The target is CTP--molybdopterin cytidylyltransferase from Gammaproteobacteria.

Target sequence, possibly a single domain of the protein: MTTGAILLAAGFSRRFGSIKLNAVLSDGCTVFQHTSRLLSATVNEWVVVTRPALLDAGVLQRSGISQSQVVLCHDADMGMGHSLACGIRALPDHWDACLVCLADMPFIKSATLQQLQAMATPHRIIIPVFNQHRGHPICFGRDFFAELAHSQGDTGGRELIKRHADKVELVAVNDAGILQDIDTPEDLTAC

Starting nanobody, numbered sequentially along the chain: QVQLQESGGGLVQAGGSLRLSCAASGTIYSIHSMGWYRQAPGKEREFVATIGRDGNAGYADSVKGRFTISRDNAKNTVYLQMNSLKPEDTAVYYCAVLFVDGEIYEYWGQGTQVTVSS

The two are predicted to dock like this:
Amino acid sequence: MTTGAILLAAGFSRRFGSIKLNAVLSDGCTVFQHTSRLLSATVNEWVVVTRPALLDAGVLQRSGISQSQVVLCHDADMGMGHSLACGIRALPDHWDACLVCLADMPFIKSATLQQLQAMATPHRIIIPVFNQHRGHPICFGRDFFAELAHSQGDTGGRELIKRHADKVELVAVNDAGILQDIDTPEDLTAC
Amino acid sequence: QVQLQESGGGLVQAGGSLRLSCAASGTIYSIHSMGWYRQAPGKEREFVATIGRDGNAGYADSVKGRFTISRDNAKNTVYLQMNSLKPEDTAVYYCAVLFVDGEIYEYWGQGTQVTVSS
Repeated sequence: MTTGAILLAAGFSRRFGSIKLNAVLSDGCTVFQHTSRLLSATVNEWVVVTRPALLDAGVLQRSGISQSQVVLCHDADMGMGHSLACGIRALPDHWDACLVCLADMPFIKSATLQQLQAMATPHRIIIPVFNQHRGHPICFGRDFFAELAHSQGDTGGRELIKRHADKVELVAVNDAGILQDIDTPEDLTAC
Repeated sequence: QVQLQESGGGLVQAGGSLRLSCAASGTIYSIHSMGWYRQAPGKEREFVATIGRDGNAGYADSVKGRFTISRDNAKNTVYLQMNSLKPEDTAVYYCAVLFVDGEIYEYWGQGTQVTVSS
């Protein structure tokens, strides 16, 4: 049973006014570095999905990511669903499940990723819940990879989740970070 | 209304065993995950074990091989069998239950004390 991760790092928020993944958190790391460091410490195999403009802006600098982990997605500006589809099409054949992680959510605890990996199965969609709200990352079993490879728009698999509601397993986590993205500069102080 | 009843805590010597149980009662539709968390004094609440509807179980690394989670869906009850207990397992143990009835309902127990003496 192999569970890998996709780190979606191809989007940005118009409300932030700059490249939010390069913004520096209280620990001195960028938003991207903080999230990538979490994955490096908790997930054995993972890839980062980004686009040429963000790569050129240095988003991946000093993150220890090898070239073989980078998936370039040329249509990422068409929405998060396109970024996810790019990542899924690039996955190794031996992955039985995939954590879909968002690079702008740096506050997720390592214990949450460990818990989601422990629950992973080829046949279910595992969704963390905190304070009665669904959050991220979402773990998709391999049974859903073919459908995810055709994802479009902004929802990042949301329509697929609706179609397969009977395959969803909700998992309680003690982690508000599953709900906390960086969307405005005020969010940088949420740590 | 859903109520959680935790039981099975107490004082035990190192190397001993305890079995925790948590029964959910009330109007319940579909229970998703059930799990156990623990909090030692001065520490954050941490994940111990979680079990899904299909019996797929996950464990924190610190308890793998020593603890076993199980559930009885007919009784809406989750169990934690704790073997080879160590002093560092001393904590308040909380059960958590998620169920869905159009909405997500998240319930946490009041906690049961487990104390492991050396």

All structures and binding outcomes here come from computation rather than experiment.

Problem: Does the E106->V variant still hold onto the target as well as the starting design?

Solution: Yes, it is predicted to hold about as well. In the binder's CDR3, E106 hydrogen-bonds to the backbone of target loop residues N131 and Q132. Valine cannot make these bonds and only grazes the target's V129, Q132 and A172, while binder S33 loses its bond to the A172 backbone. The glutamate's bonds appear dispensable, but with nothing gained, the starting design stays.

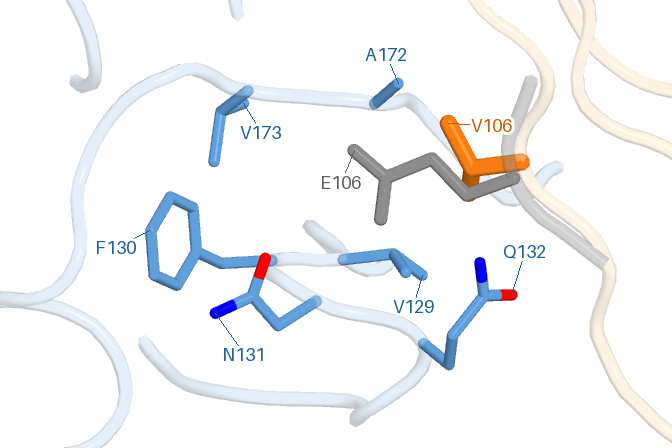
E106->V near target N131, Q132 and A172, with the old side chain in gray, the new one in orange and target residues in blue. Dashes in these pictures mark polar contacts in a single prediction; the text goes by what most predictions agree on, which may be fewer bonds.

Problem: Should I51->V be avoided?

Solution: Not necessarily; it is predicted to be neutral. Binder position 51, in CDR2, makes only glancing contact with target M119 as either residue, so removing a methyl group probably matters little. Elsewhere, binder I104 loses contact with target Q132. The mutation is not kept.

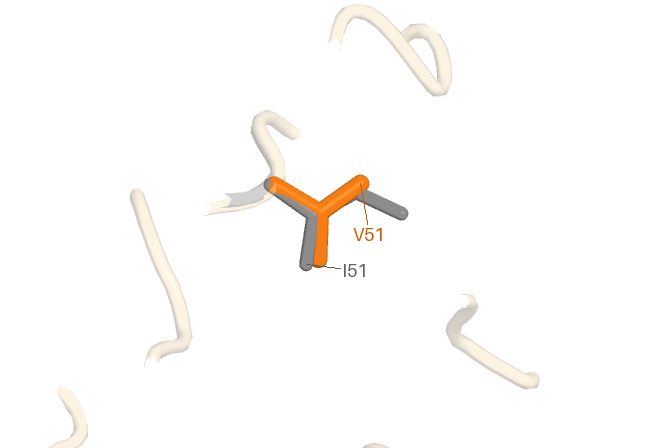
I51->V, with no target residue close enough to be drawn.

Problem: After D54->W, how well does this binder bind?

Solution: Probably about as well as before. D54, in the binder's CDR2, forms a salt bridge with target R124. Tryptophan gives up the charge pairing and lays its broad ring against the target's R124, D166, K167, V168 and E169. Meanwhile, binder S33 loses some of its contacts along target L170 to A172. The gains and losses may cancel, and aspartate stays.

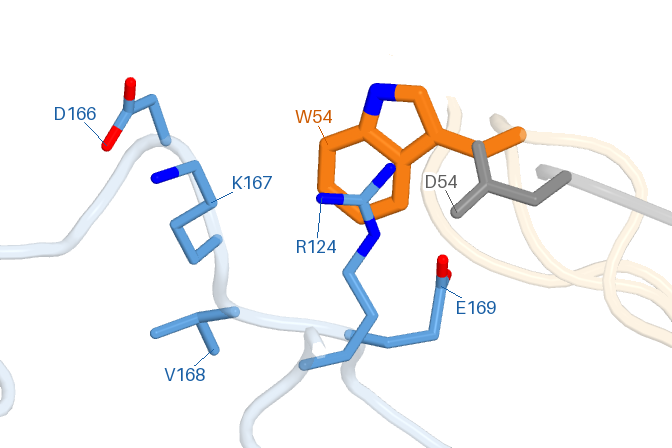
D54->W beside target R124 and D166 through E169.

Problem: What is the predicted binding consequence of the E106->K variant?

Solution: Decline. Lysine reverses the charge at this CDR3 position and trades the hydrogen bonds to the target's N131 and Q132 backbone for contact with A172. Binder Y37 and T50 also lose their bonds to target Q115. Since valine gives up the loop bonds at no apparent cost, the trouble may lie in lysine's charge or in those wider shifts. The starting design remains the best so far.

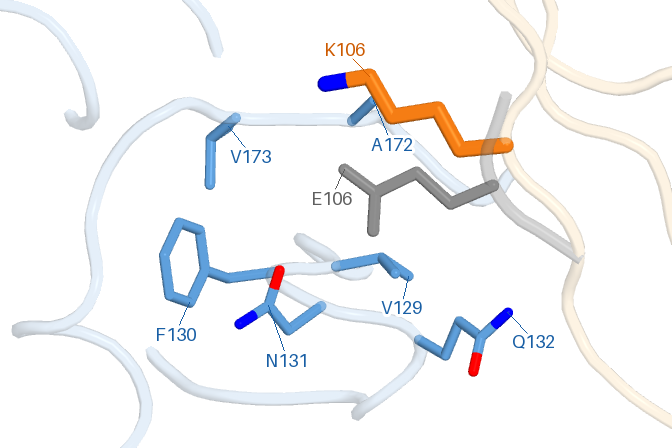
E106->K near target N131, Q132 and A172.

Problem: Does S33->T strengthen or weaken the complex with the target?

Solution: It is predicted to strengthen it. S33, in the binder's CDR1, hydrogen-bonds along the target strand at E169, L170 and A172 and touches V171. Threonine keeps a bond to the L170 backbone and rests against that residue, but drops the other contacts. Binder F47 gains contact with target A118, while binder T50 loses its bond to target Q115. The added methyl group may improve the fit, though the contacts alone do not explain the gain. This variant becomes the best design so far.

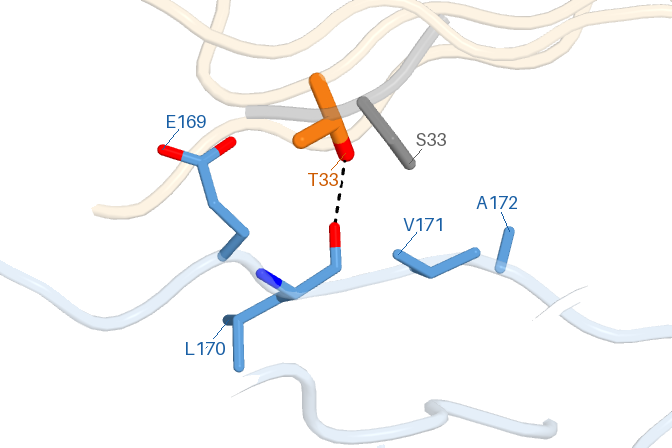
S33->T along the target strand from E169 to A172.

Problem: Does the E106->D variant hold onto the target as well as the best design so far?

Solution: No, it is predicted to hold less well. Aspartate keeps both the negative charge and the hydrogen bonds to the target's N131 and Q132 backbone. Binder T33 loses its packing against target L170, although binder W108 picks up target V173 and N174. The shorter side chain may have to shift the binder to reach the same partners. With valine neutral and both lysine and aspartate unfavorable, charge alone cannot explain this position. E106 stays.

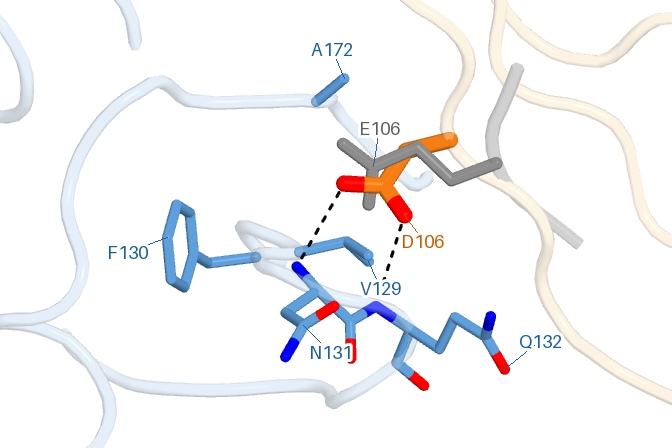
E106->D beside target N131 and Q132.

Problem: Should T50->I be avoided?

Solution: Yes, predicted binding drops sharply. T50, in the binder's CDR2, lies against M119 on a target helix. Isoleucine keeps that contact and also reaches target V171, but binder T33 no longer rests against target L170. A hydrophobic residue looks well matched to these neighbors, yet its extra bulk may prop the surfaces apart. The mutation is rejected.

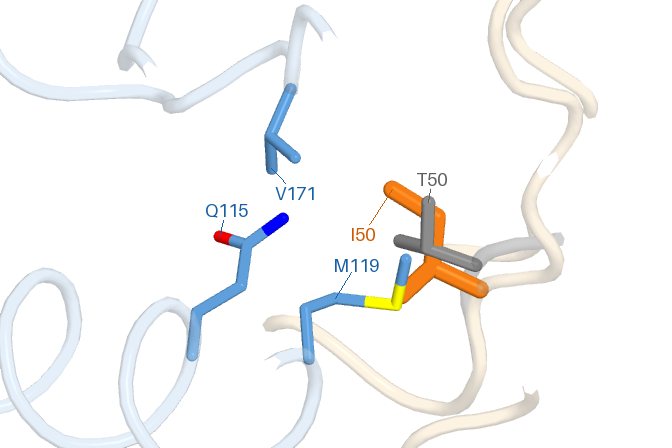
T50->I among target Q115, M119 and V171.

Problem: After G58->N, how well does this binder bind?

Solution: Probably far less well than before. G58, in the binder's CDR2, only skims target A118 and M119. Asparagine presses against M119 and hydrogen-bonds to target E169, but binder H32 loses its hold on target L170 and binder Y37 its bond to target Q115. Making room for a side chain here seems to displace more valuable contacts, so glycine stays.

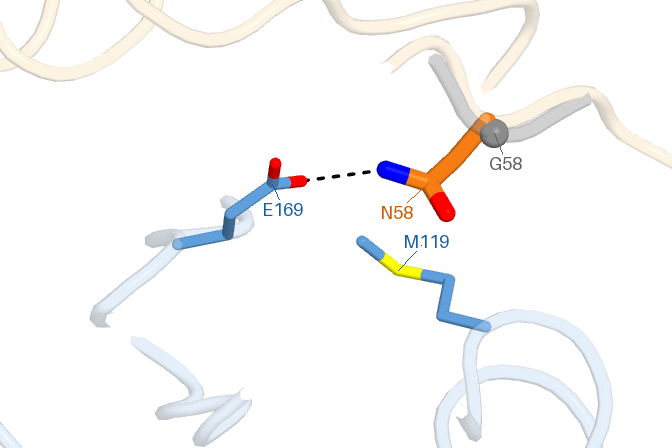
G58->N near target M119 and E169, with the old binder laid onto the new pose.

Problem: What is the predicted binding consequence of the L98->M variant?

Solution: Decline. L98, in the binder's CDR3, sits on a hydrophobic patch formed by target V129, L170, V171 and A172. Methionine keeps all of these but V171, and binder H32 and T33 both lose their packing against L170. The longer, more flexible side chain probably fits the patch less neatly than branched leucine, which is retained.

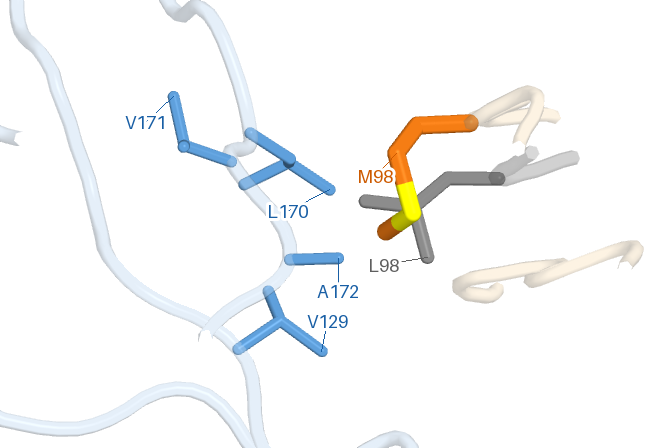
L98->M against target V129, L170, V171 and A172.

Problem: Does V100->D strengthen or weaken the complex with the target?

Solution: It is predicted to do neither. V100, in the binder's CDR3, just brushes target L170. Aspartate makes fuller contact there and forms a salt bridge with target R134. However, binder H32 loses its bond to the L170 backbone and binder T33 its packing against that residue. These losses, along with the cost of stripping water from charged groups, may offset the new bridge. The mutation is not carried forward.

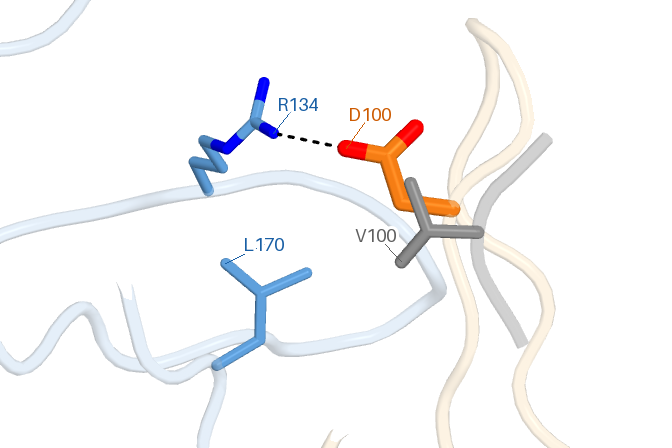
V100->D beside target R134 and L170.

Problem: Does the L98->F variant still hold onto the target as well as before?

Solution: No, it is predicted to hold far less well. Phenylalanine touches the same target residues as leucine: V129, L170, V171 and A172. Around it, binder H32 comes away from L170 and binder Y37 loses its bond to target Q115, although binder T33 gains one to target E169. The rigid ring may crowd its neighbors. Together with the methionine variant, this suggests that shape matters here as well as hydrophobicity. L98 stays.

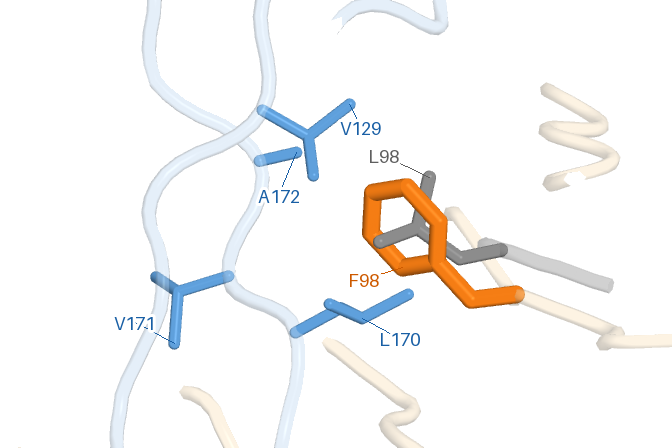
L98->F against target V129, L170, V171 and A172.

Problem: Should Y59->F be avoided?

Solution: Not necessarily; the prediction is neutral. Binder Y59, in CDR2, has only marginal contact with target A118, and the same is true of phenylalanine. The lost hydroxyl has no apparent partner on the target. The best design so far still carries only S33->T.

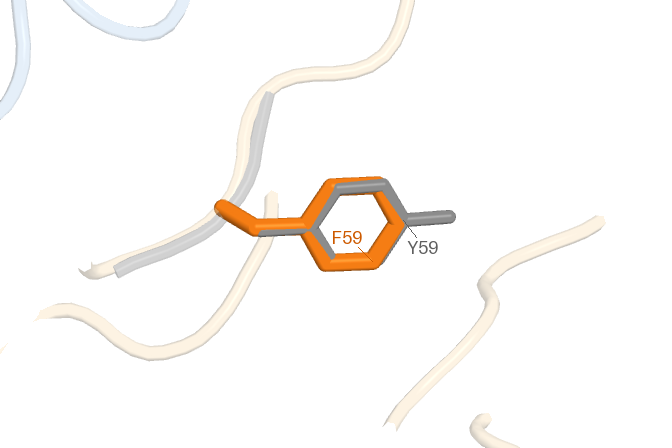
Y59->F, with no target residue near enough to be shown.

Problem: After I104->V, how well does this binder bind?

Solution: Probably better than before. I104, in the binder's CDR3, lies against target V129, Q132, R134 and L170. Valine, a methyl group smaller, keeps all of these except Q132, and nothing else changes in the contacts. It may settle more comfortably here, but no new interaction accounts for the improvement. The mutation joins S33->T in the best design so far.

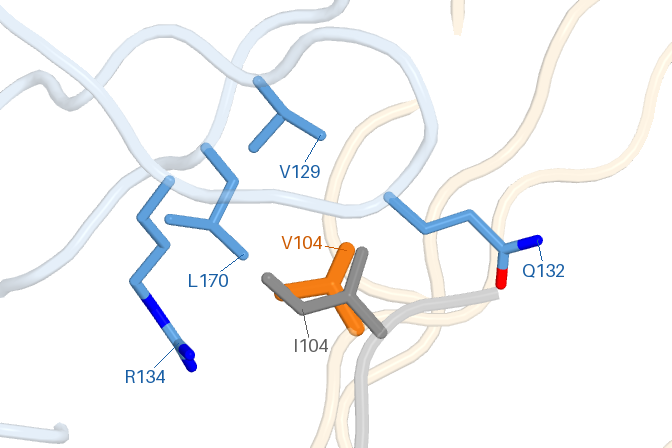
I104->V among target V129, Q132, R134 and L170.

Problem: What is the predicted binding consequence of the H32->N variant?

Solution: Improvement. In the best design so far, CDR1 residue H32 hydrogen-bonds to the target's V168 backbone and lies against E169 and L170. Asparagine keeps the V168 bond and the L170 contact, and adds a bond to the L170 backbone. Its amide can both donate and accept hydrogen bonds, which plausibly suits an exposed strand edge. Binder T33 takes over the packing against target E169, and binder N56 and V104 gain contact with target T121 and Q132, respectively. Binder R53 loses its bond to target V168, and binder L98 its contact with target V171. The mutation is carried forward.

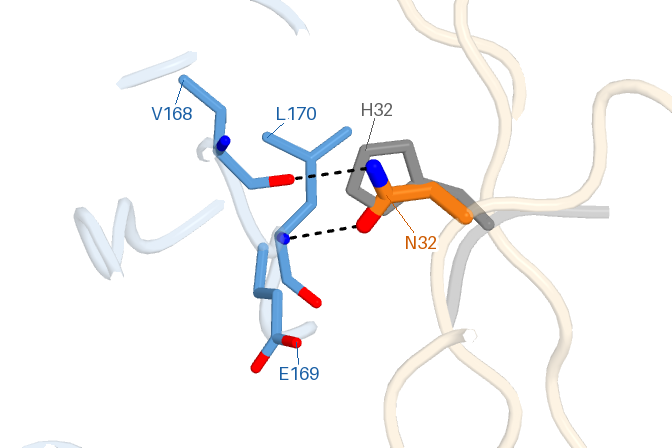
H32->N beside target V168, E169 and L170.

Problem: Does N32->S strengthen or weaken the complex with the target?

Solution: It is predicted to weaken it. Serine at this CDR1 position still bonds to the target's L170 backbone, but loses the V168 bond and the packing against L170. Binder N56 also lets go of target T121 and E169. Serine seems too short to span the backbone sites that asparagine bridges, so N32 stays.

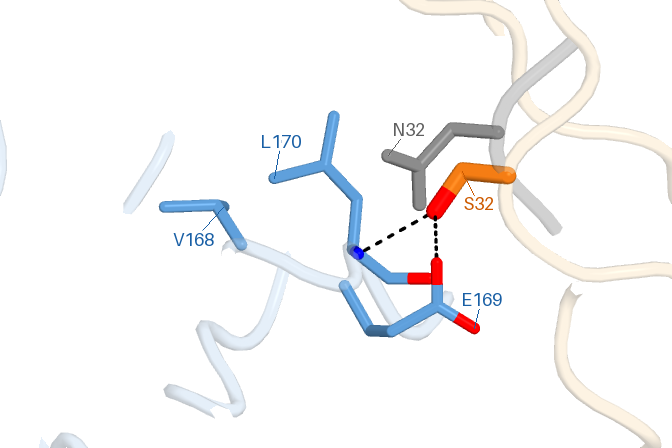
N32->S beside target V168, E169 and L170.

Problem: With I104->V and H32->N now in place, does the Y59->F variant hold onto the target as well as the best design so far?

Solution: Yes, about as well in the prediction. Either ring at this CDR2 position again only grazes target A118. The repeat suggests that the hydroxyl contributes little in either background, and tyrosine is left in place.

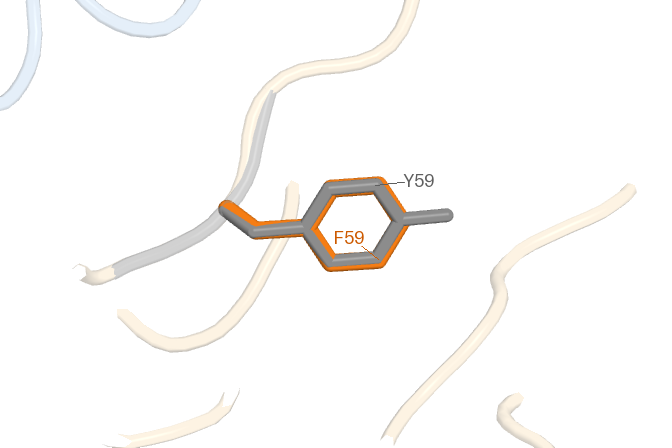
Y59->F in the updated binder, with no target residue close enough to be drawn.

Problem: Should V104->L be avoided?

Solution: Not necessarily; it is computed to be neutral. Binder V104 now touches target V129, Q132, R134 and L170. Leucine keeps all but L170, while binder L98 regains target V171. Because leucine is as large as the original isoleucine, valine's earlier advantage is unlikely to come from size alone. V104 is retained.

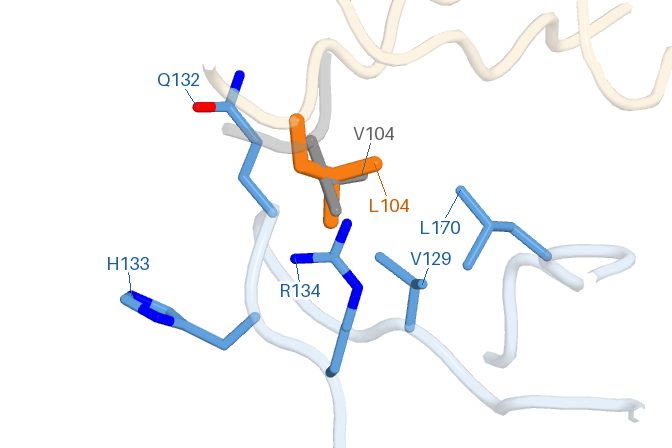
V104->L among target V129, Q132, R134 and L170.

Problem: After G58->V, how well does this binder bind?

Solution: Probably much less well than before. Valine turns glycine's faint contact with target A118 and M119 into direct packing. But binder F47 loses A118, and binder T33 loses its packing against target E169 and L170, despite new backbone bonds from binder R53 and E106 to target V168 and N131. Polar and hydrophobic replacements both fare badly, suggesting that this CDR2 position needs glycine's small size or backbone freedom. The mutation is rejected.

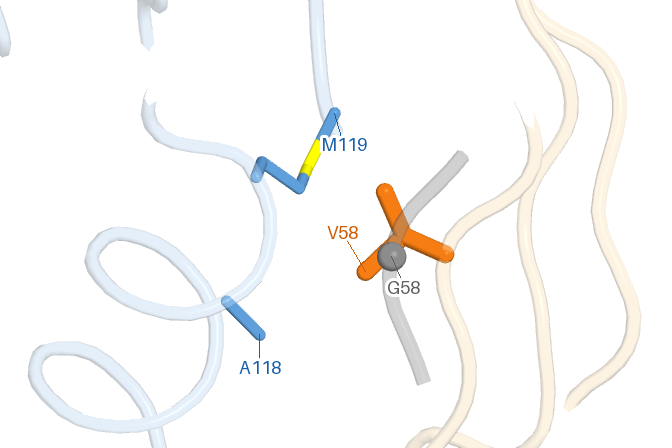
G58->V against target A118 and M119.

The best design overall combines S33->T, I104->V and H32->N. It is predicted to bind far better than the starting design, and its interface is modelled with confidence.

Final sequence: QVQLQESGGGLVQAGGSLRLSCAASGTIYSINTMGWYRQAPGKEREFVATIGRDGNAGYADSVKGRFTISRDNAKNTVYLQMNSLKPEDTAVYYCAVLFVDGEVYEYWGQGTQVTVSS

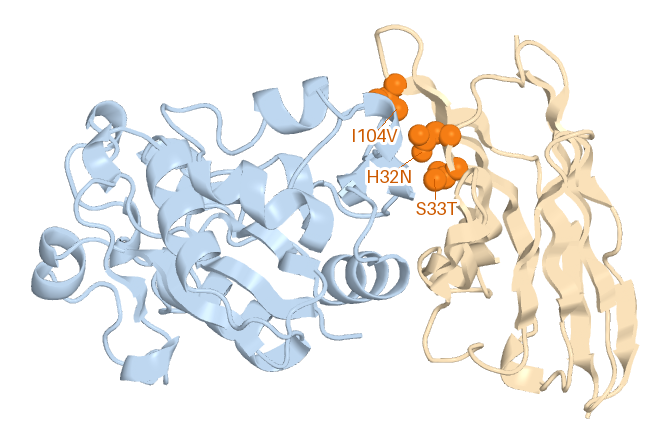
The whole final complex, with the target in pale blue, the binder in pale orange and the side chains that differ from the start as orange spheres.

The predictions favor a binder that fits closely along the target strand from V168 to A172. Compact polar side chains suit its backbone, with asparagine at binder position 32 and threonine at 33. The neighboring hydrophobic surface, around target V129 and L170, favors leucine at binder position 98 and valine or leucine at 104. Across from the target helix bearing A118 and M119, the small binder residues T50 and G58 are preferred.

In the final model, binder Y37 bonds to target Q115 and A172, binder F47 lies against target Q115 and A118, and binder N56 engages target M119, T121 and E169. Binder E44 pairs with target K109, and binder W108 touches A172. None of these is varied, so their individual worth is unknown. The salt bridge from binder D54 to target R124 and the loop bonds of binder E106 appear replaceable, and positions 51, 59 and 100 tolerate the mutations tried.

The predictions argue most strongly against isoleucine at binder position 50, asparagine or valine at 58 and phenylalanine at 98. They also disfavor methionine at 98, serine in place of N32, and lysine or aspartate at 106. Added contacts bring no predicted gain in the variants where they come at the expense of CDR1's fit around target L170.